# Substitutions in a minibinder against a bacterial YdhG-like domain-containing protein

The target was a bacterial YdhG-like domain-containing protein.

Target sequence: MDRTRRPAPASVDAYIAGFEPEVRAVLRKIRATVRKAAPGATEKISWGMPAYTQDGVLTFFAVFKDHVSIFPGPEGIERFKKELAPYGTSKGTVKFPLGTPVPYGLIARIVKFRVKENKARAAAKRAKTTR

Starting binder sequence: MSPRSFDEAESAIESFYAAVHFYLIYGKLDREAFRKFLRKVREKGFTLADIREVVESQGYPFGKRLRMARKFMRLLQ

Folding the sequences together gives this model.
């Protein structure tokens, strides 16, 4: 990634285009994985990162010097704790090193979980507001 | 700011972005992520100008990040 000053990317295409070819290939595959797992999601740039919303924010992904960060949320981190054990995690995020194969299948499962979680949360909110 | 210092500041700001993402999803501050950001800033001595340089190199207006960081400082209290 060129770390000199640049304009904010206007699209996920523009975001990806700003990286070296090897990183672009990984990012295209992550993007495709997220879009397939959440076909109803809206894609945009938010906070400098590819962002996806469906019944609220699903996730972001972003490239840093040596890894890609994905945001499964705290229930996602707990739900997939065993599969995520090899990776650096925080309360709601996980880091996948760029120097090793990115686990696209796991990313797909995380995104599908987030879709279900957001749908359930939205339904619960509607039920509460009817009283 | 040197290239090595830039990389270290970028790593610190990643912790802040984790807190932003958590807040946008759940409406709550991820205290651990934000404290990690603050600790990295303190340990490396990054100024506000250093943080601004990294944020703007990523193509984003610094002001939005500063307002969110100030909100997180208040929520941390």
């Amino acid at each position: 990634m060129d770390r000199t000053r640049r304009p904010a990317p206007a699209s996920v295409d523009a975001y990806i285009a700003g990286f070296e070819p090897e990183v672009r290939a990984v990012l295209r595959k992550i993007r495709a994985t997220v879009r397939k797992a959440a076909p109803g999601a809206t894609e945009k740039i938010s906070w400098g990162m590819p962002a996806y919303t469906q019944d609220g924010v699903l996730t972001f992904f972003a490239v840093f010097k040596d890894h890609v960060s994905i945001f499964p949320g705290p229930e996602g981190i707990e739900r997939f704790k065993k599969e995520l054990a090899p990776y650096g995690t925080s309360k709601g995020t996980v880091k996948f090193p760029l120097g090793t194969p990115v686990p696209y299948g796991l990313i797909a499962r995380i995104v599908k979980f987030r879709v279900k979680e957001n749908k359930a949360r939205a339904a619960a909110k509607r039920a509460k507001t009817t009283r | 700011m040197s290239p090595r210092s830039f990389d270290e500041a970028e790593s610190a700001i990643e912790s802040f972005y984790a807190a932003v993402h958590f807040y946008l999803i759940y409406g709550k501050l991820d205290r651990e992520a934000f404290r990690k950001f603050l600790r990295k800033v303190r340990e490396k001595g990054f100024t506000l100008a250093d943080i601004r340089e990294v944020v703007e190199s990523q193509g984003y207006p610094f002001g939005k990040r500063l307002r969110m960081a100030r909100k997180f400082m208040r929520l941390l209290q």

All structures and outcomes reflected a model's computed view of the interface, not laboratory measurements.

## Trial 1: p.Leu24Val

Binder Leu24, in helix 1, was shortened to valine. Its contacts were unknown, because the starting design could not be placed reliably on the target. The variant's predicted affinity sank below that of the starting design, which remained the running best. Its placement was also uncertain, so no contact explained the decline.

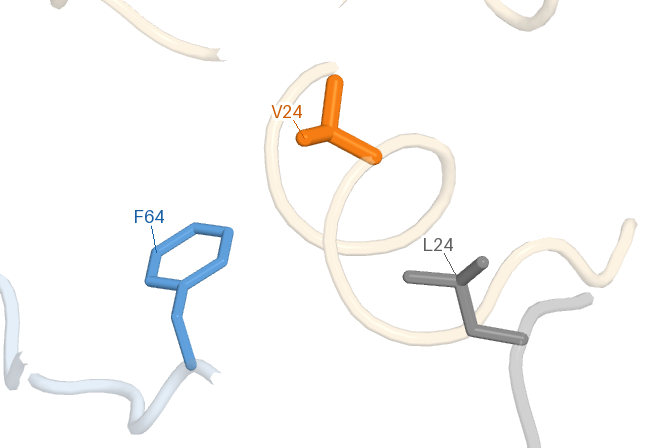
The p.Leu24Val site near target Phe64, with the earlier binder overlaid on the variant's pose (old side chain gray, new orange, target residues blue). In every panel, a dashed line is a polar contact in that particular model; the description keeps to bonds found in a majority of the models.

## Trial 2: p.Phe16Leu

Here p.Phe16Leu was examined, removing an aromatic ring with no established partners from binder helix 1. Predicted binding was diminished by it. No dependable binding mode emerged, and the cause remained open.

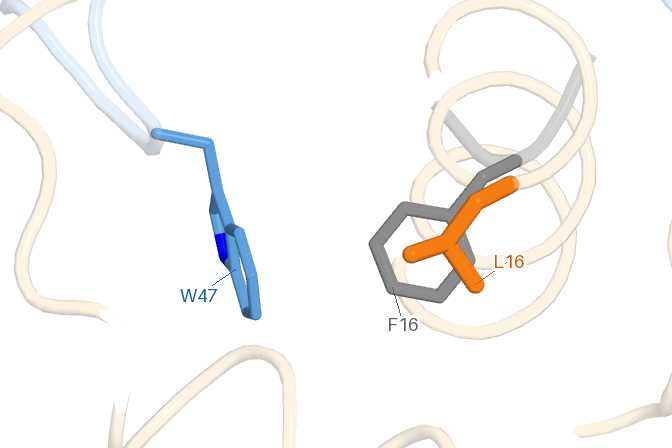
The p.Phe16Leu site with target Trp47.

## Trial 3: p.Phe6Glu and p.Glu14Leu

In binder helix 1, whose contacts were still undefined, Phe6 became glutamate and Glu14 became leucine. When both were introduced, the computed verdict for binding was impairment. The complex stayed unresolved, and the loss could not be assigned to either substitution.

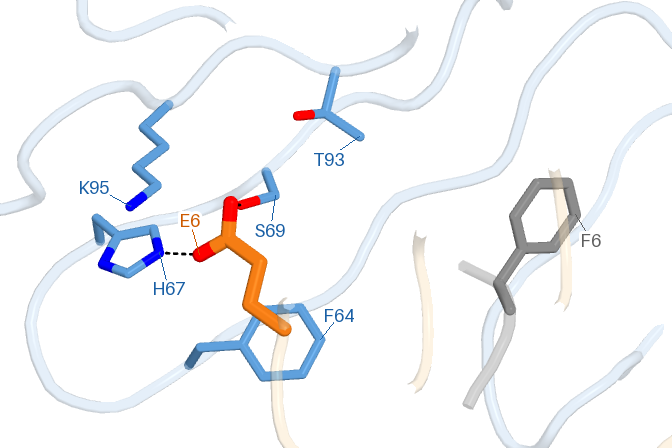
The p.Phe6Glu site with target Phe64, His67 and Lys95, the earlier binder overlaid on the variant's pose.

## Trial 4: p.Ile25Lys

Binder Ile25, a helix 1 residue without assigned partners, became lysine. With this substitution included, the binder was predicted to underperform the running best. A charge may have been a poor replacement for a hydrophobic side chain, although no trustworthy complex was available to check this.

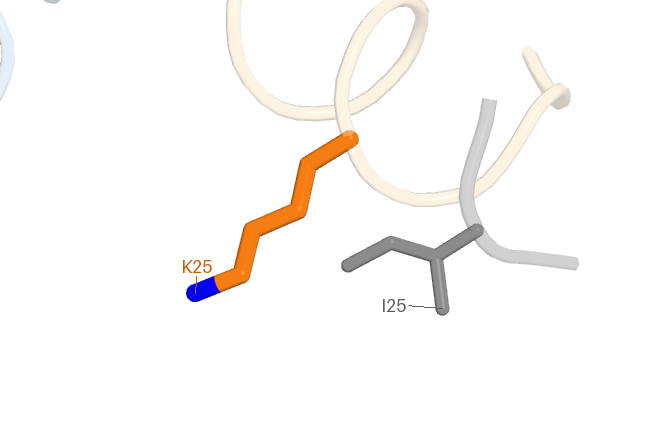
The p.Ile25Lys site, the earlier binder overlaid on the variant's pose, with no target residue near enough to draw.

## Trial 5: p.Asp30Lys

This substitution reversed the charge of binder Asp30, a loop residue whose contacts were likewise unknown. Modelled binding under p.Asp30Lys was impaired. The variant's orientation was too uncertain to suggest a reason.

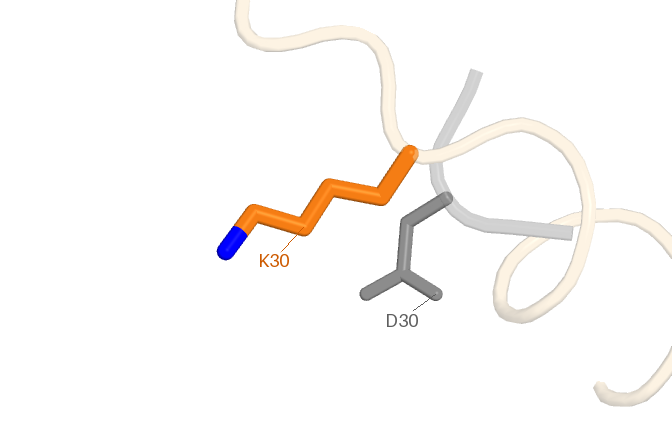
The p.Asp30Lys site, the earlier binder overlaid on the variant's pose, with no target residue in drawing range.

## Trial 6: p.Tyr17Leu and p.Gln58Arg

Binder Tyr17 in helix 1 became leucine, and Gln58 in helix 3 became arginine; neither original residue had defined contacts. The pair improved predicted binding and was carried forward.

The binder now adopted a credible pose. Leu17 lay against target Met49, a suitable hydrophobic pairing, whereas Arg58 sat near the like charge of target Arg6. This chemistry made leucine the more plausible contributor, but neither substitution was tested alone.

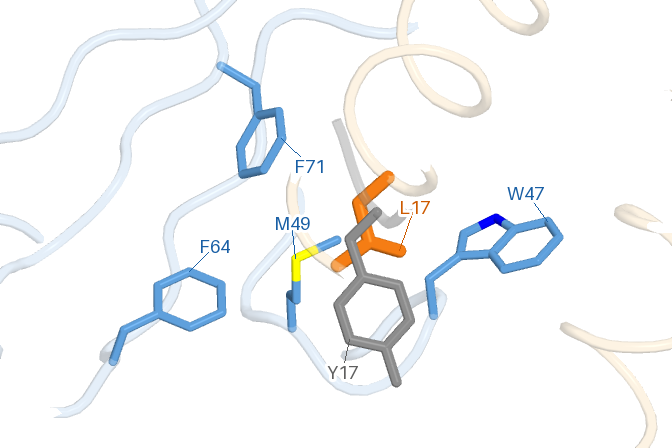
The p.Tyr17Leu site with target Trp47, Met49, Phe64 and Phe71.

## Trial 7: p.Glu14Arg

Binder Glu14, in helix 1, became arginine. The glutamate had rested against target Phe64, hydrogen-bonded to target His67 and Ser69, and formed a salt bridge with target Lys95. The variant's expected affinity fell below that of the running best. It could no longer be placed reliably, possibly because a positive side chain would repel that lysine and could not replace the carboxylate as a hydrogen-bond acceptor.

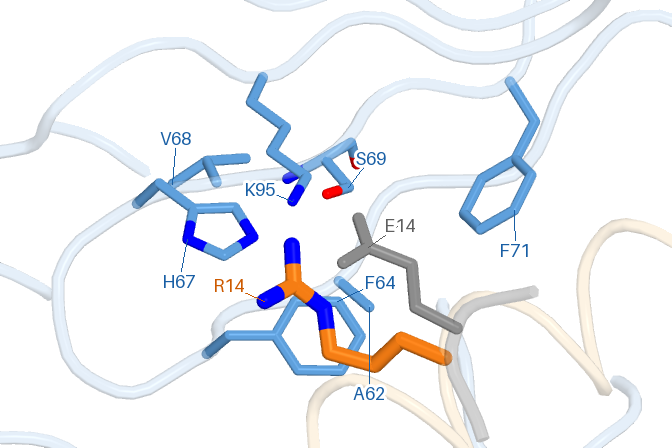
The p.Glu14Arg variant overlaid on the earlier pose, with target Phe64, His67, Ser69 and Lys95.

## Trial 8: p.Tyr26Glu

Here glutamate was examined in place of binder Tyr26, a helix 1 residue that contacted target Pro74. Predicted binding was greatly diminished by it, and the pose became uncertain. A carboxylate, which is costly to remove from water, was presumably a poor partner for the nonpolar proline ring.

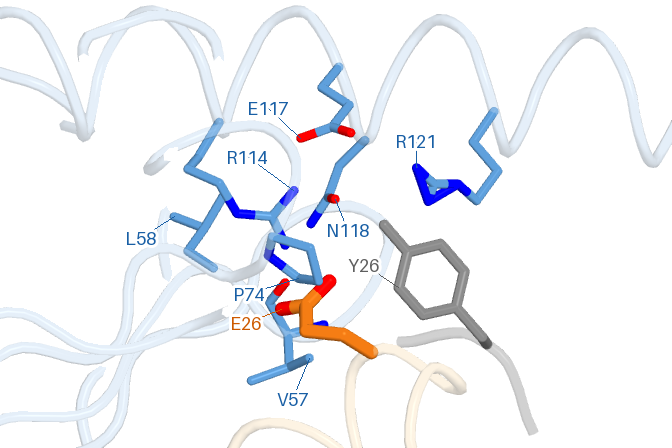
The p.Tyr26Glu variant overlaid on the earlier pose, with target Pro74, Arg114 and Glu117.

## Trial 9: p.Glu14Leu

Binder Glu14, the helix 1 partner of target Phe64, His67, Ser69 and Lys95, became leucine, this time without a second substitution. When it was introduced, the computed verdict was severe impairment. No well-defined complex remained. Leucine could supply neither hydrogen bonds nor a salt bridge, which suggested that the polar interactions mattered more here than contact with the phenylalanine.

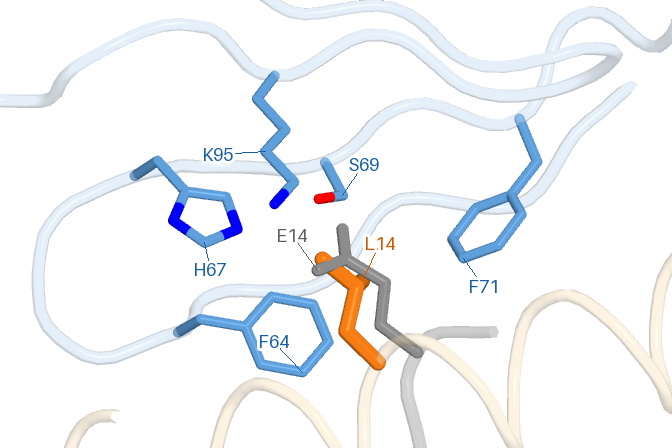
The p.Glu14Leu variant overlaid on the earlier pose, with target Phe64, His67, Ser69 and Lys95.

## Trial 10: p.Tyr60Gln

Glutamine replaced binder Tyr60, a loop residue that lay against target Tyr15 and Gly48 and hydrogen-bonded to the latter's backbone. With glutamine included, the binder was predicted to fall far short of the running best. Its position on the target became indeterminate. A flexible polar amide probably could not replace the nonpolar surface of the ring.

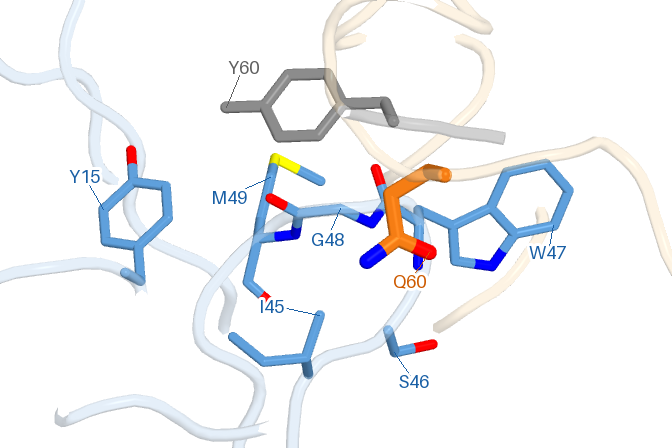
The p.Tyr60Gln variant overlaid on the earlier pose, with target Tyr15, Trp47 and Gly48.

## Trial 11: p.His21Trp

Binder His21, in helix 1, was enlarged to tryptophan. The histidine had touched target Phe60, Phe71 and Pro72 and hydrogen-bonded to the Phe71 backbone. Modelled binding under p.His21Trp was impaired.

Trp21 reached target Ser46, Met49, Ala51, Val57, Phe60 and Phe71, and binder Tyr26 gained contact with target Gly73. Binder Leu24 lost target Phe60, and binder Arg58 was no longer near target Arg6. The bulky indole may have made its contacts at the expense of the fit of the surrounding helix.

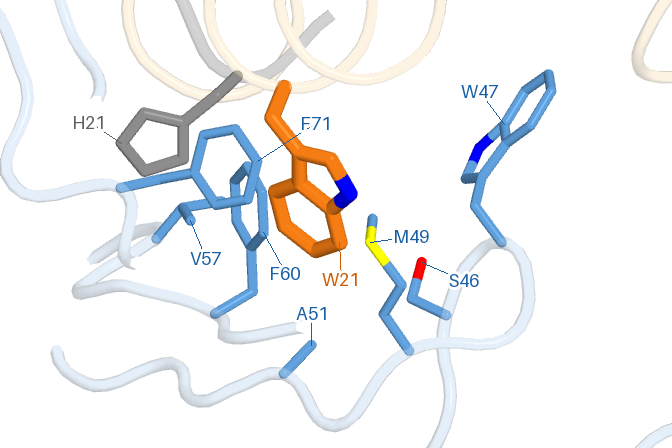
The p.His21Trp site with target Met49, Val57, Phe60 and Phe71.

## Trial 12: p.Phe6Asp and p.Val20Asp

Aspartate replaced both Phe6 and Val20 in binder helix 1, which had contacted target Arg3 and Trp47, respectively. The pair sharply worsened predicted binding and left no reliable pose. A charge against the tryptophan ring, or aspartate's low helix propensity, could have been responsible, but the two substitutions were not separated.

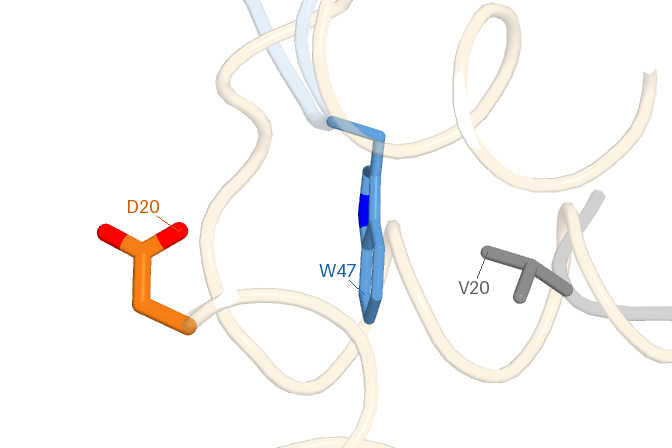
The p.Val20Asp site with target Trp47, the variant overlaid on the earlier pose.

## Trial 13: p.His21Ala

Binder His21 was reduced to alanine, removing the ring from a residue that met target Phe60, Phe71 and Pro72 and hydrogen-bonded to the Phe71 backbone. The variant's predicted affinity rose above that of the running best, and the substitution was retained.

Ala21 still touched both phenylalanines, without the hydrogen bond. Binder Ile25 gained contact with target Gly73, and binder Asp30 with target Lys91. Together with the tryptophan result, this suggested that a small side chain let helix 1 settle more snugly onto the aromatic surface.

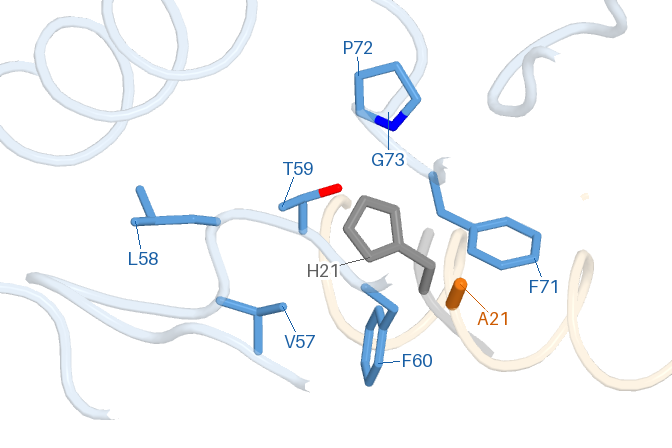
The p.His21Ala site with target Phe60, Phe71, Pro72 and Gly73.

## Trial 14: p.Tyr26Thr

Here threonine was examined in place of binder Tyr26, which by then contacted target Pro74 and Glu75. Predicted binding was enhanced by it, and the variant became the running best.

Thr26 touched only the proline. An aromatic ring thus appeared unnecessary. The contrast with p.Tyr26Glu suggested that a compact, neutral side chain suited this site, whereas a negative charge near target Pro74 and Glu75 did not.

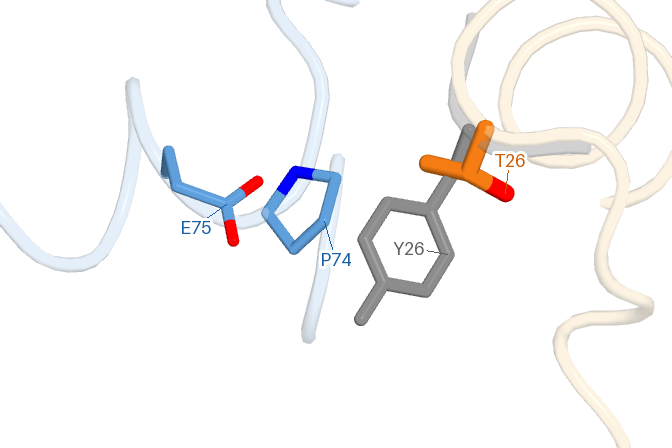
The p.Tyr26Thr site with target Pro74 and Glu75.

## Trial 15: p.Glu14Asp

Binder Glu14 was shortened to aspartate. In the running best, it lay against target Phe64 and His67 and hydrogen-bonded to target His67 and Ser69. When aspartate was introduced, the computed verdict was essentially no change, and glutamate was kept.

Asp14 preserved those hydrogen bonds and the Phe64 contact, and formed a salt bridge with target Lys95. Given the arginine and leucine results, the carboxylate seemed to matter more than side-chain length.

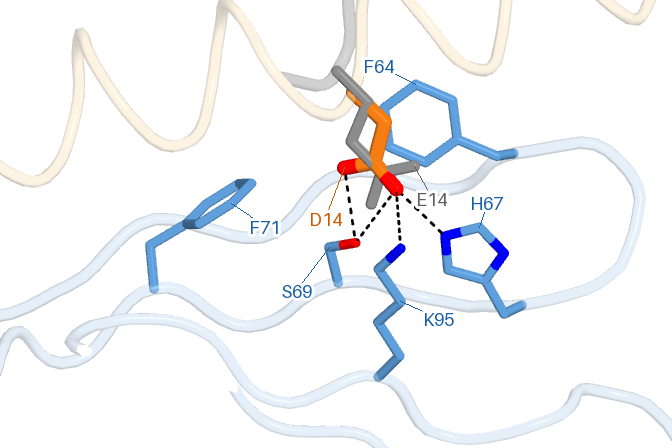
The p.Glu14Asp site with target Phe64, His67, Ser69 and Lys95.

## Trial 16: p.Tyr60Ile

Isoleucine replaced the binder loop residue Tyr60, which at this stage rested on target Trp47 and Gly48. With isoleucine included, the design was predicted to outbind the running best by a wide margin, and it was carried forward.

Ile60 contacted only target Trp47. Binder Leu17 gained target Trp47 and Phe64, binder Arg58 also reached Phe64, and binder Arg65 lost its contact with the tryptophan. Unlike glutamine, isoleucine kept the position hydrophobic, and being smaller than tyrosine it may have let other binder residues close in.

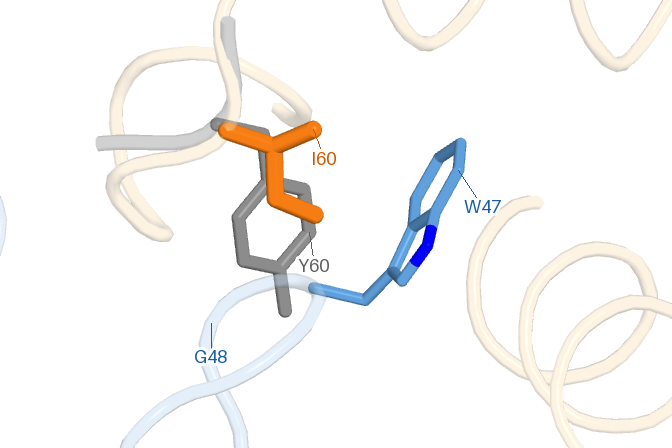
The p.Tyr60Ile site with target Trp47 and Gly48.

## Trial 17: p.Glu10Val

Binder Glu10 in helix 1, which formed a salt bridge with target Arg3 and contacted target Phe64, became valine. Modelled binding under p.Glu10Val was roughly preserved, and the substitution was not adopted. Val10 only grazed the phenylalanine. The lost salt bridge apparently contributed little, as is common for ion pairs exposed to water.

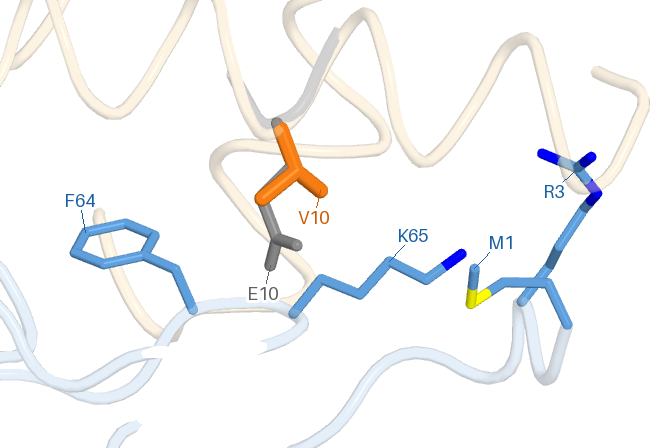
The p.Glu10Val site with target Arg3, Phe64 and Lys65.

## Trial 18: p.Phe22Ile and p.Ile25Met

In binder helix 1, Phe22 became isoleucine and Ile25 became methionine. The former had contacted target Pro74 and Lys91, and the latter target Val57, Phe60, Pro72 and Gly73. The pair worsened predicted binding and was not retained.

Ile22 met target Pro74 and Gly92, while Met25 met target Val57, Phe71 and Arg114. Binder Leu17 lost target Met49, and binder Ala18 lost target Phe71. The altered shapes may have shifted the helix, although neither substitution could be singled out.

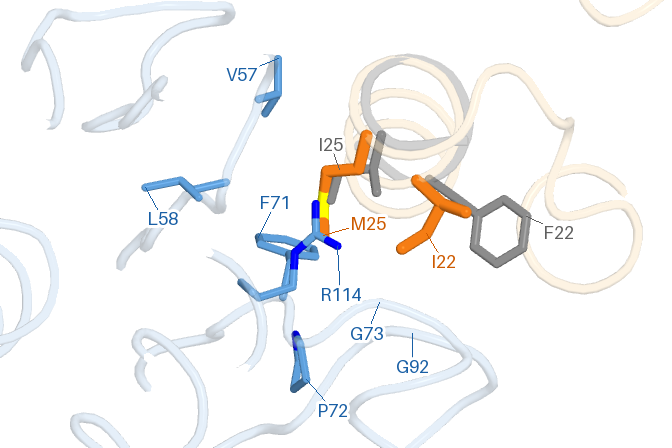
The p.Phe22Ile and p.Ile25Met sites with target Val57, Phe71, Gly92 and Arg114.

## Final design and predicted preferences

The overall best design came from trial 16 and carried p.Tyr17Leu, p.His21Ala, p.Tyr26Thr, p.Gln58Arg and p.Tyr60Ile. Its predicted binding was far better than that of the starting design, and its interface was modelled with confidence.

Final binder sequence: MSPRSFDEAESAIESFLAAVAFYLITGKLDREAFRKFLRKVREKGFTLADIREVVESRGIPFGKRLRMARKFMRLLQ

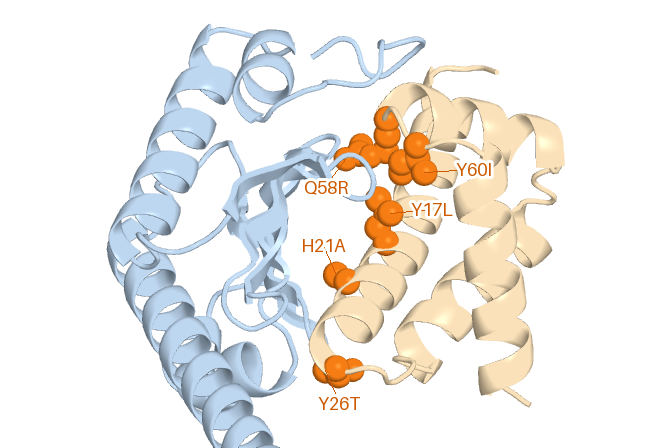
The final complex, with the target pale blue, the binder pale orange and side chains differing from the start as orange spheres.

The predictions favored a largely hydrophobic face on binder helix 1. Leu17 and Val20 met target Trp47, with Leu17 also reaching target Met49 and Phe64. Binder Ala18, Ala21, Leu24 and Ile25 covered the patch around target Phe60 and Phe71, and binder Phe22 and Thr26 lay against target Pro74. Outside this helix, binder Ile60, Lys64 and Met68 also gathered at target Trp47, while binder Arg58 hydrogen-bonded to the backbone of target Val63.

The clearest predicted preferences in the binder were a carboxylate at position 14, facing target His67, Ser69 and Lys95; a small residue at 21; a compact, neutral one at 26; and a branched hydrophobic one at 60. Position 10 tolerated the loss of its charge, and Leu17 and Arg58 were supported only as a pair. The predictions disfavored a positive or nonpolar residue at 14, added bulk at 21, an acid at 26 and a polar amide at 60. Paired substitutions also argued, less specifically, against acids at 6 and 20 and against reshaping 22 and 25 together.